The target is Activator of Hsp90 ATPase homologue 1/2-like C-terminal domain-containing protein, from an unclassified Streptomyces.

Target sequence: MWRAWTEPDRLPHWFGPVLKGIPGPDVEYVLEGRGAHGDTIVCRVLSWEPSTRLRVTWRYTGETESELRLDLSPTEDGGTRLLLEHVGFGPEADPVDYAAGWHMYTDNLEAHLAGTPGVADSDARWMELMPVYAAASAD

Starting minibinder sequence: MALTDDEIFELLRETPGSLAFVVDLFESADPDRAADRPIEFYVNDPSSGGRSSPRVAEITRRRRRRR

Backbone model:
């Protein structure tokens, strides 16, 4: 799990490539954004606790800088519990869109960890999940 | 140190414009185990009108099985 989030040779298999830098303590690195050509995600490591906790700033092109927080713990049945928190969204970002996106990416992350094929069409999966998360977020 | 559901809820309650996921992921190719556990989803969306309390939901992970 930890290596999938932090290694430049693993990230492209389930999320996207590292364009600049290498994730590490007190390091800034840049991921390729999924949207328009040239979109990036600038990340700065705030907390680096291998196999346990990662906290980074998250600045997608055109958005207010937010914070991504990951907490990893073992489950009793041999899995890994991921607590993913994404906080500090500005008005340019919709938490619902991000939630659907993170669900799609975690589907691909689990497939990567298991050595099985990921989602065949990630954009289609994301679109499929959008109304689910919109309904979950509504009053 | 894993947070409890209550700790996650209280954290998001104080942070407008936030989400949280609790998801169990498996490195084995056991699809039944992954399909059986829903995602616990938390959101505090300032645009939705639920501004005083976060929303909590369980989201089914399993894709529809073919027949």

Every structure and effect reported here rests on computational prediction, not measurement.

The first variant makes V43→P/R55→F in the binder's second and third strands. Both original residues rest against target S137, and binder R55 forms a salt bridge with target D139. The pair is predicted to be strongly unfavorable for binding, so the starting design remains the current lead. No reliable bound arrangement emerges. Proline may disrupt the strand, and phenylalanine cannot keep the salt bridge, but the two effects are not separated.

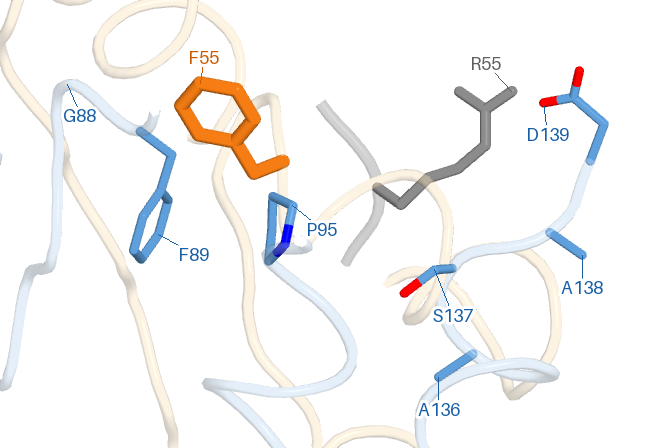
R55→F overlaid on the earlier pose near target S137 and D139, with the old side chain gray, the new one orange and target residues blue. Throughout, dashed lines are the polar contacts of just the one model drawn; the description keeps to bonds found in a majority of the models.

S18→M/R61→Y replaces a first-strand serine lying against target V87 and a loop arginine that pairs with target D107 and E110. By the model's reckoning, this variant is a much weaker binder than the current lead. Its placement on the target is uncertain. Removing a positive charge beside two acidic residues is a plausible cost, though the methionine may contribute.

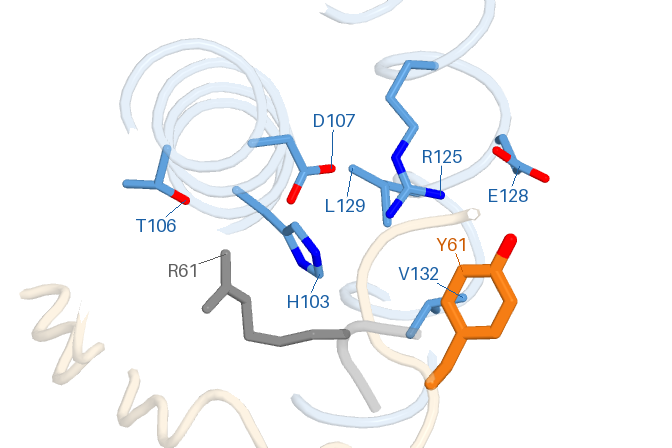
R61→Y overlaid on the earlier pose, near target H103, D107 and V132.

L19→I/L25→D alters two first-strand leucines. Binder L19 sits among target H86, F89, P95, Y98 and A99, while L25 touches target M1, L109 and E110 and shares a backbone hydrogen bond with T80. The double change decreases predicted affinity. I19 keeps most of its neighbors but loses target P95. D25 hydrogen-bonds to target T75, close to the like-charged D77, and binder F26 takes over the contacts with target M1 and T80. The shift suggests that aspartate is poorly suited to the leucine's largely nonpolar site.

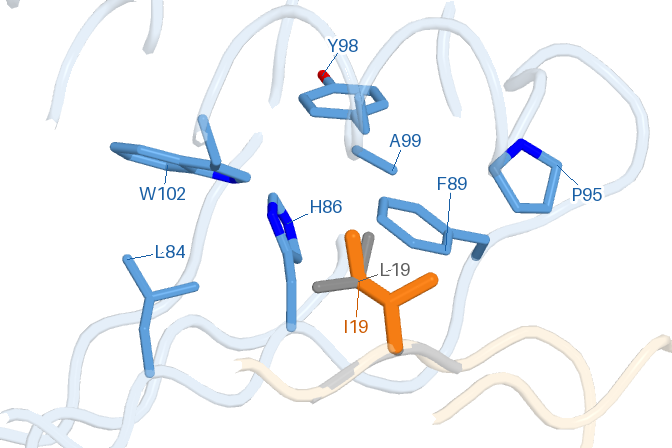
L19→I among target H86, F89, P95, Y98 and A99.

F41→M/R55→Y changes a second-strand ring that contacts target A99, Y133 and A136, along with the arginine paired with target D139. Per the model, this probably lowers affinity. The complex is too uncertain to assign new contacts. Flexible methionine may cover the target's helical surface less well than phenylalanine, and tyrosine offers the aspartate no opposite charge.

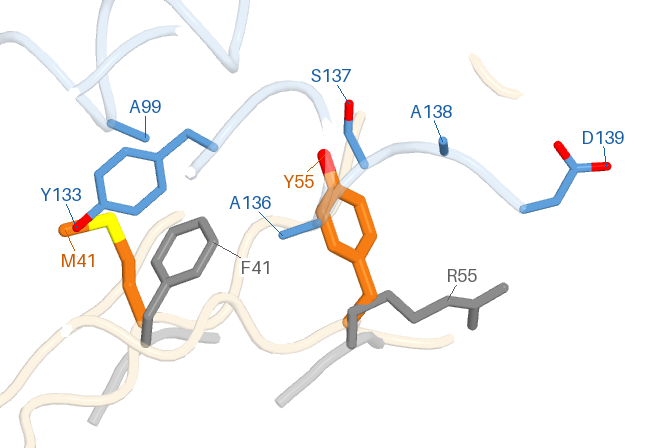
F41→M and R55→Y beside target A99, Y133, A136 and D139.

Next is F21→V/D45→M. Binder F21 reaches from the first strand to target A99, W102, H103 and Y133, and loop residue D45 touches target P95 near the like-charged D94. Checked in silico, the pair looks like a downgrade. The model finds no dependable binding mode. Valine may be too small for this site, outweighing any relief of charge repulsion, although neither change is tested alone.

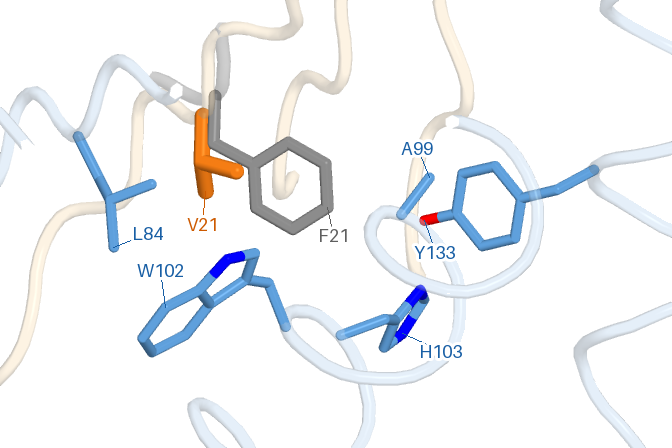
F21→V near target L84, A99, W102, H103 and Y133.

L25→Y/A34→M enlarges both the leucine against target M1, L109 and E110 and a second-helix alanine that only grazes E110. The combination is computed to be unfavorable for binding. With no trustworthy pose to inspect, crowding around target E110 is only a possible explanation.

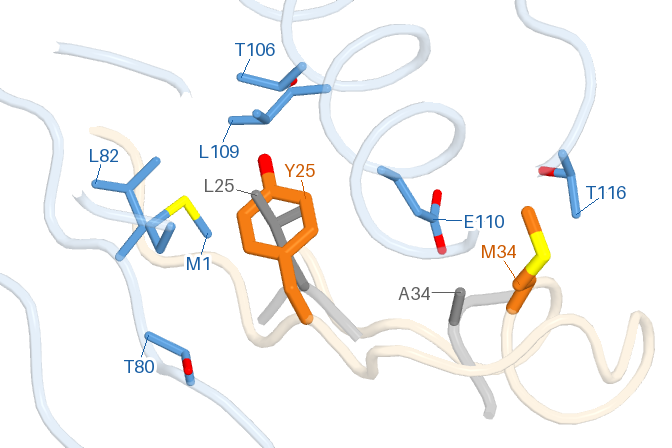
L25→Y and A34→M near target M1, L109 and E110.

In I8→M/L19→N/S48→Q, first-helix I8 and loop residue S48 start with only marginal contacts, to target L83 and S137 respectively, whereas L19 nestles against target F89, Y98 and their neighbors. The model rates this variant a far weaker binder than the current lead and cannot place it with confidence. Putting a polar amide in a hydrophobic pocket seems the likeliest problem of the three.

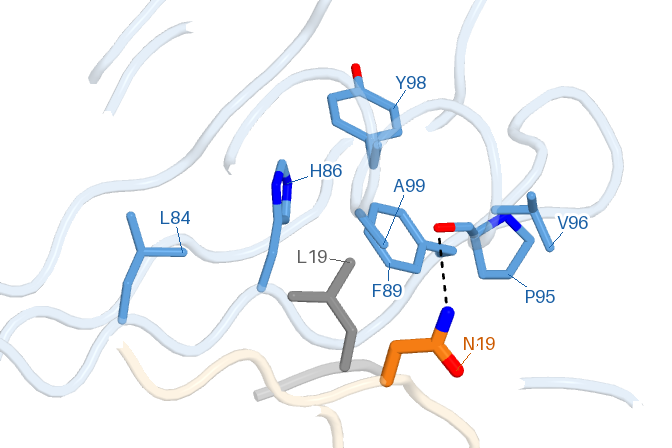
L19→N among target H86, F89, P95 and Y98.

L19→F/A34→I/R61→I changes the same pocket leucine, the alanine at the edge of target E110, and the arginine bridging target D107 and E110. Together, the changes decrease modelled affinity. F19 adds contacts with target L84 and W102, I34 remains peripheral, and I61 lies against target H103, L129 and V132. The arginine's salt bridges disappear, as does the backbone bond from binder G17 to target G88. The added nonpolar contact apparently fails to repay those polar losses.

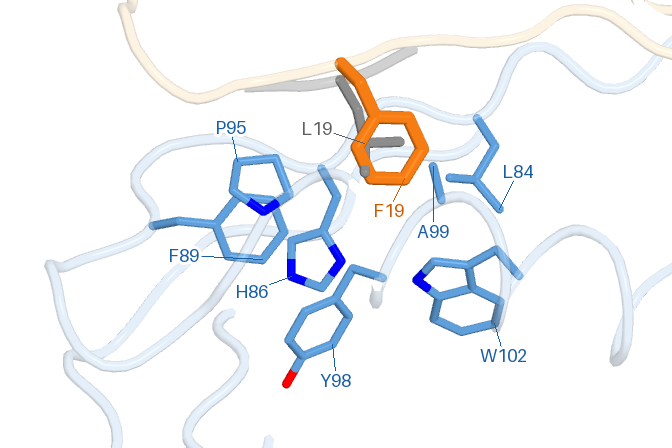
L19→F among target L84, F89, Y98 and W102.

V23→I/F41→H changes a first-strand valine that meets target L82 through both packing and a backbone bond, plus the ring against target A99, Y133 and A136. Per the model, affinity probably falls. No clear bound structure results. Histidine is smaller and more polar than phenylalanine and may suit that patch poorly, but an effect of the isoleucine cannot be excluded.

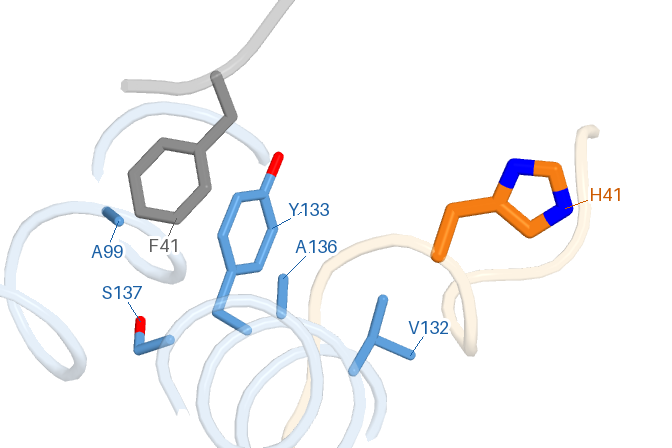
F41→H overlaid on the earlier pose, near target A99, Y133 and A136.

I8→K/L11→V/R37→Q involves the fringe of the interface. In the binder's first helix, I8 brushes target L83 and L11 brushes target R69 and E85, while loop residue R37 has no consistent partner. In silico, this looks like a downgrade. K8 only skims target D71 and E85, V11 and Q37 make no lasting contact, and binder F21 loses target Y133. These small differences do not clearly explain the result.

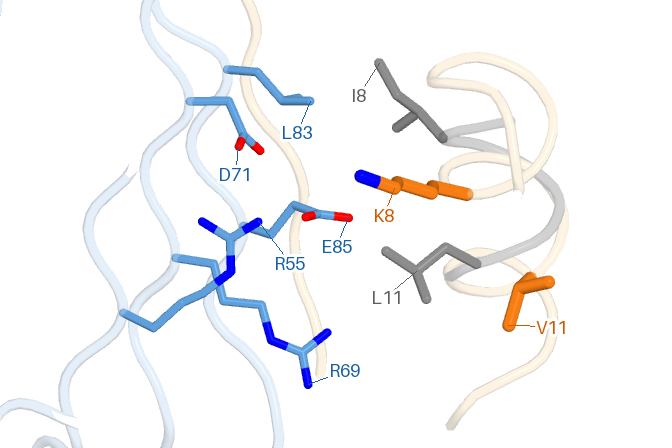
I8→K and L11→V near target R69, D71, L83 and E85.

L3→I/V23→Y replaces a loop leucine on target L83 and the strand valine on target L82. The pair is predicted to be unfavorable for binding. Both contacts survive, and Y23 adds a hydrogen bond to target T106. However, binder F21 loses target H103, and the backbone of binder F26 no longer bonds to target E110. Making room for tyrosine may disturb the neighboring interactions.

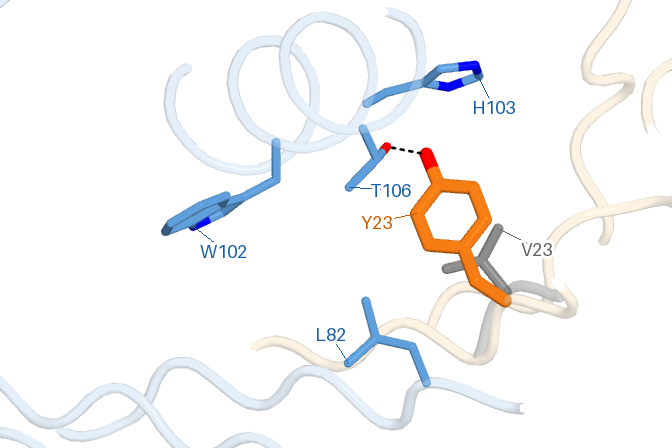
V23→Y beside target L82, W102, H103 and T106.

A2→P/R13→A changes residues in the binder's N-terminal loop and first helix, neither in steady contact with the target. By the model's reckoning, this variant is a stronger binder than the current lead, and both changes carry forward. P2 lightly touches target S73, and A13 stays off the interface. The contacts offer little explanation, though proline might help by stiffening the terminus.

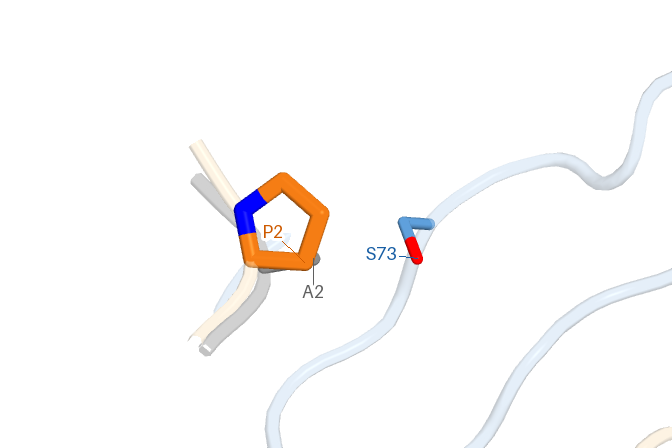
A2→P beside target S73.

On this new lead, L25→N/E27→P replaces the leucine against target M1, L109 and E110 and a loop glutamate against target L113. The changes decrease predicted affinity. P27 retains its contact, and N25 keeps the backbone bond to target T80 but turns to hydrogen-bond with T75 and D77. Binder F26 moves onto target M1, and binder V23 loses its packing against target L82. As with aspartate, the polar side chain seems unable to hold the leucine's site.

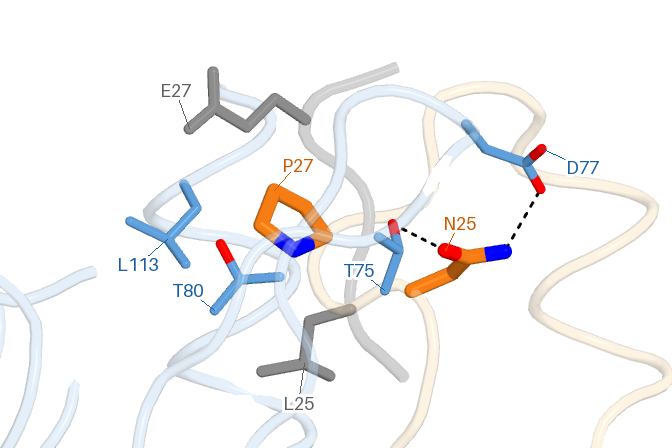
L25→N and E27→P near target T75, D77, T80 and L113, with the old binder overlaid on the new pose.

L25→N/E27→P/S47→R repeats those two changes and adds one at a loop serine with no regular target contact. Per the model, this probably lowers affinity sharply relative to the current lead. The bound arrangement is now unresolved. Only S47→R distinguishes it from the previous variant, so the arginine appears to add harm in this background, for reasons the contacts do not reveal.

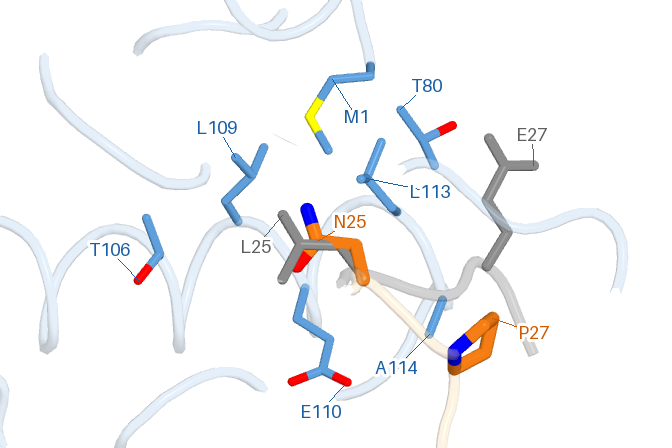
L25→N and E27→P near target M1, L109, E110 and L113.

L3→I/L25→A reshapes the side chain on target L83 and trims the one against target M1, L109 and E110. Checked in silico, it looks like a downgrade. I3 still touches target L83, but A25 retains only its backbone bond to target T80. Binder F26 again shifts onto target M1. Since alanine is nonpolar, this suggests that position 25 needs bulk as well as hydrophobicity.

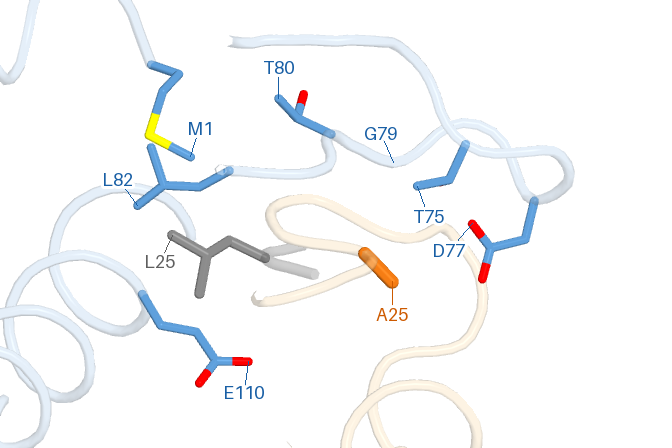
L25→A near target M1, T80, L82 and E110.

V23→K/L25→A combines the same trimming with a lysine in place of the valine on target L82. The pair is computed to be strongly unfavorable for binding. No credible pose is found. Placing a charge against a nonpolar surface while emptying the adjacent site could undermine this whole end of the strand.

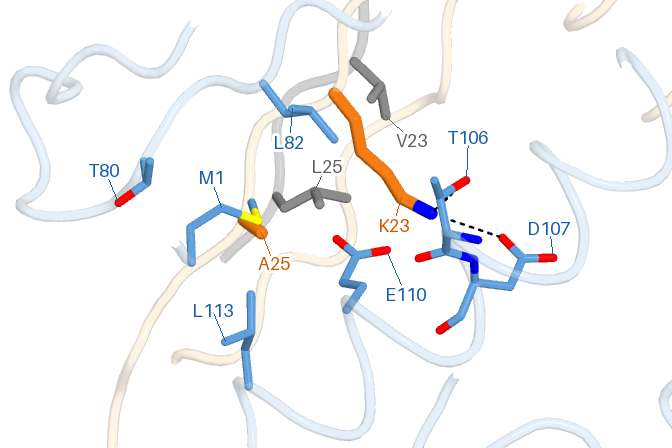
V23→K and L25→A near target M1, L82, T106 and E110.

L3→K/L25→I returns to the leucine on target L83 and the leucine against target M1, L109 and E110. The model rates this variant a stronger binder than the current lead, and both changes are kept. K3 still lies against target L83 and forms a salt bridge with E85, despite the positive R69 nearby. I25 preserves the leucine's contacts and adds target L82. Binder L11 and L19 also gain contact with target E85 and W102, respectively. The new charge pair, a snugger fit at position 25, or both may account for the gain.

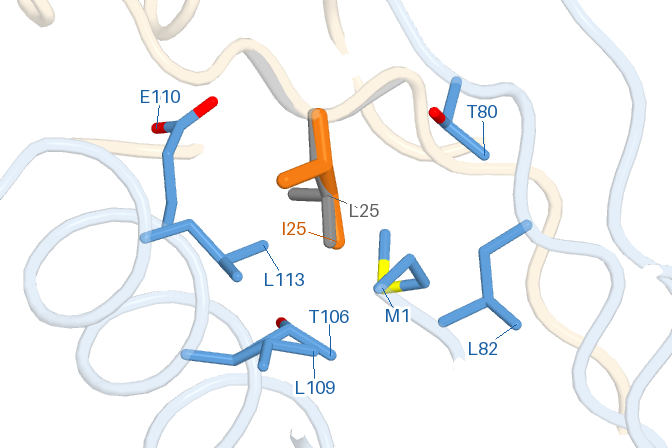
L25→I among target M1, L82, L109 and E110.

Next is G17→F/F21→I/S48→R. First-strand G17 bonds to the backbone of target G88 and F89, binder F21 touches target A99, W102, H103 and Y133, and binder S48 grazes target S137. The triple change increases predicted affinity and becomes the current lead. F17 keeps the backbone bonds and adds packing against target F89. I21 settles against target L84 and W102, and R48 rests on target S137. Binder V23 also reaches target T106, and binder R61 regains its salt bridge with target D107. Better packing along the strand is a reasonable inference, but no single change can take the credit.

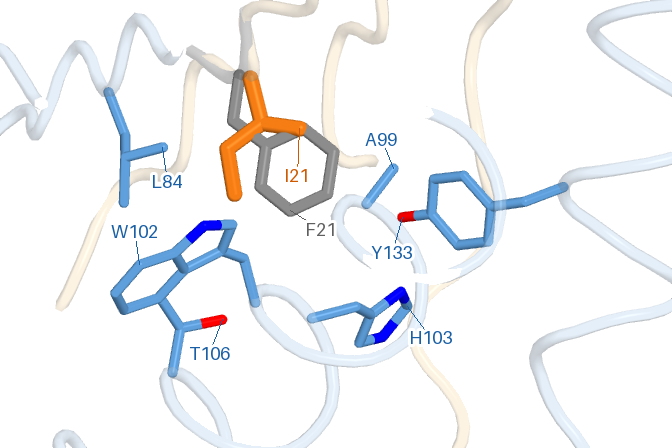
F21→I near target L84, A99, W102 and H103.

T15→E/D24→E changes a loop threonine on target V87 and a first-strand aspartate that touches target T75 and forms a salt bridge with R81. Per the model, this probably lowers affinity substantially, and the current lead stands. E15 keeps its contact, and E24 touches target T75 and R81 without the salt bridge. Hydrogen bonds from binder F17 to target G88 and from binder F26 to target E110 also vanish. Glutamate's extra length may spoil the charge pairing, though the new charge at position 15 could matter too.

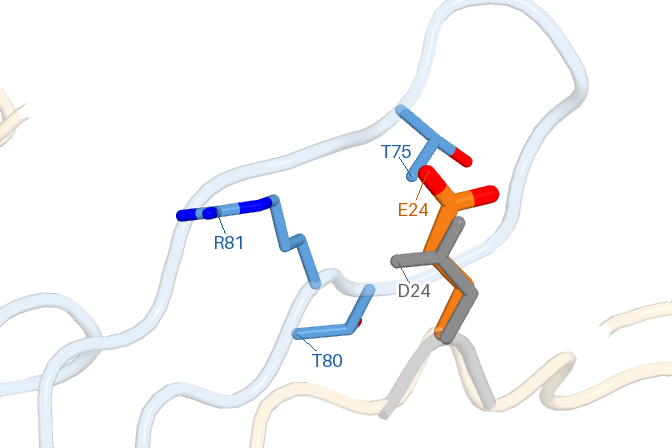
D24→E beside target T75, T80 and R81.

The best design overall carries A2→P/L3→K/R13→A/G17→F/F21→I/L25→I/S48→R. It is predicted to bind far better than the starting design, with a confidently modelled interface.

Final sequence: MPKTDDEIFELLAETPFSLAIVVDIFESADPDRAADRPIEFYVNDPSRGGRSSPRVAEITRRRRRRR

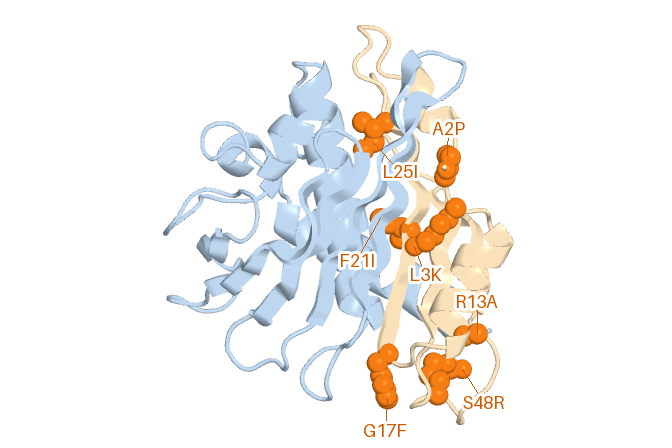
The final complex, with the target pale blue, the binder pale orange and side chains that differ from the start as orange spheres.

The predictions favor a binder whose residues 17 to 25 form a strand that pairs, backbone to backbone, with the target stretch from T80 to F89. Alternating side chains on that strand are best kept hydrophobic and matched in size to their sites: phenylalanine at 17 against target F89, leucine at 19 in the pocket around target F89 and Y98, isoleucine at 21 against target L84 and W102, valine at 23 on target L82 and T106, and isoleucine or leucine at 25 by target M1 and L109. From the second strand, binder F41 extends this nonpolar surface over target A99, Y133 and A136.

Around that core, the favored design matches the target's charges. Binder K3, D24 and R33 pair with target E85, R81 and D77, respectively, binder R61 bridges target D107 and E110, and binder R55 engages target D139.

The predictions argue against polar or charged residues at the strand's hydrophobic positions, a very small residue at 25, aromatic rings at 19, 23 or 25, and giving up binder F41 or existing salt bridges. Even aspartate to glutamate at 24 deserves caution. Because the changes come in groups, these preferences are inferences, best supported at position 25, where the most alternatives are sampled.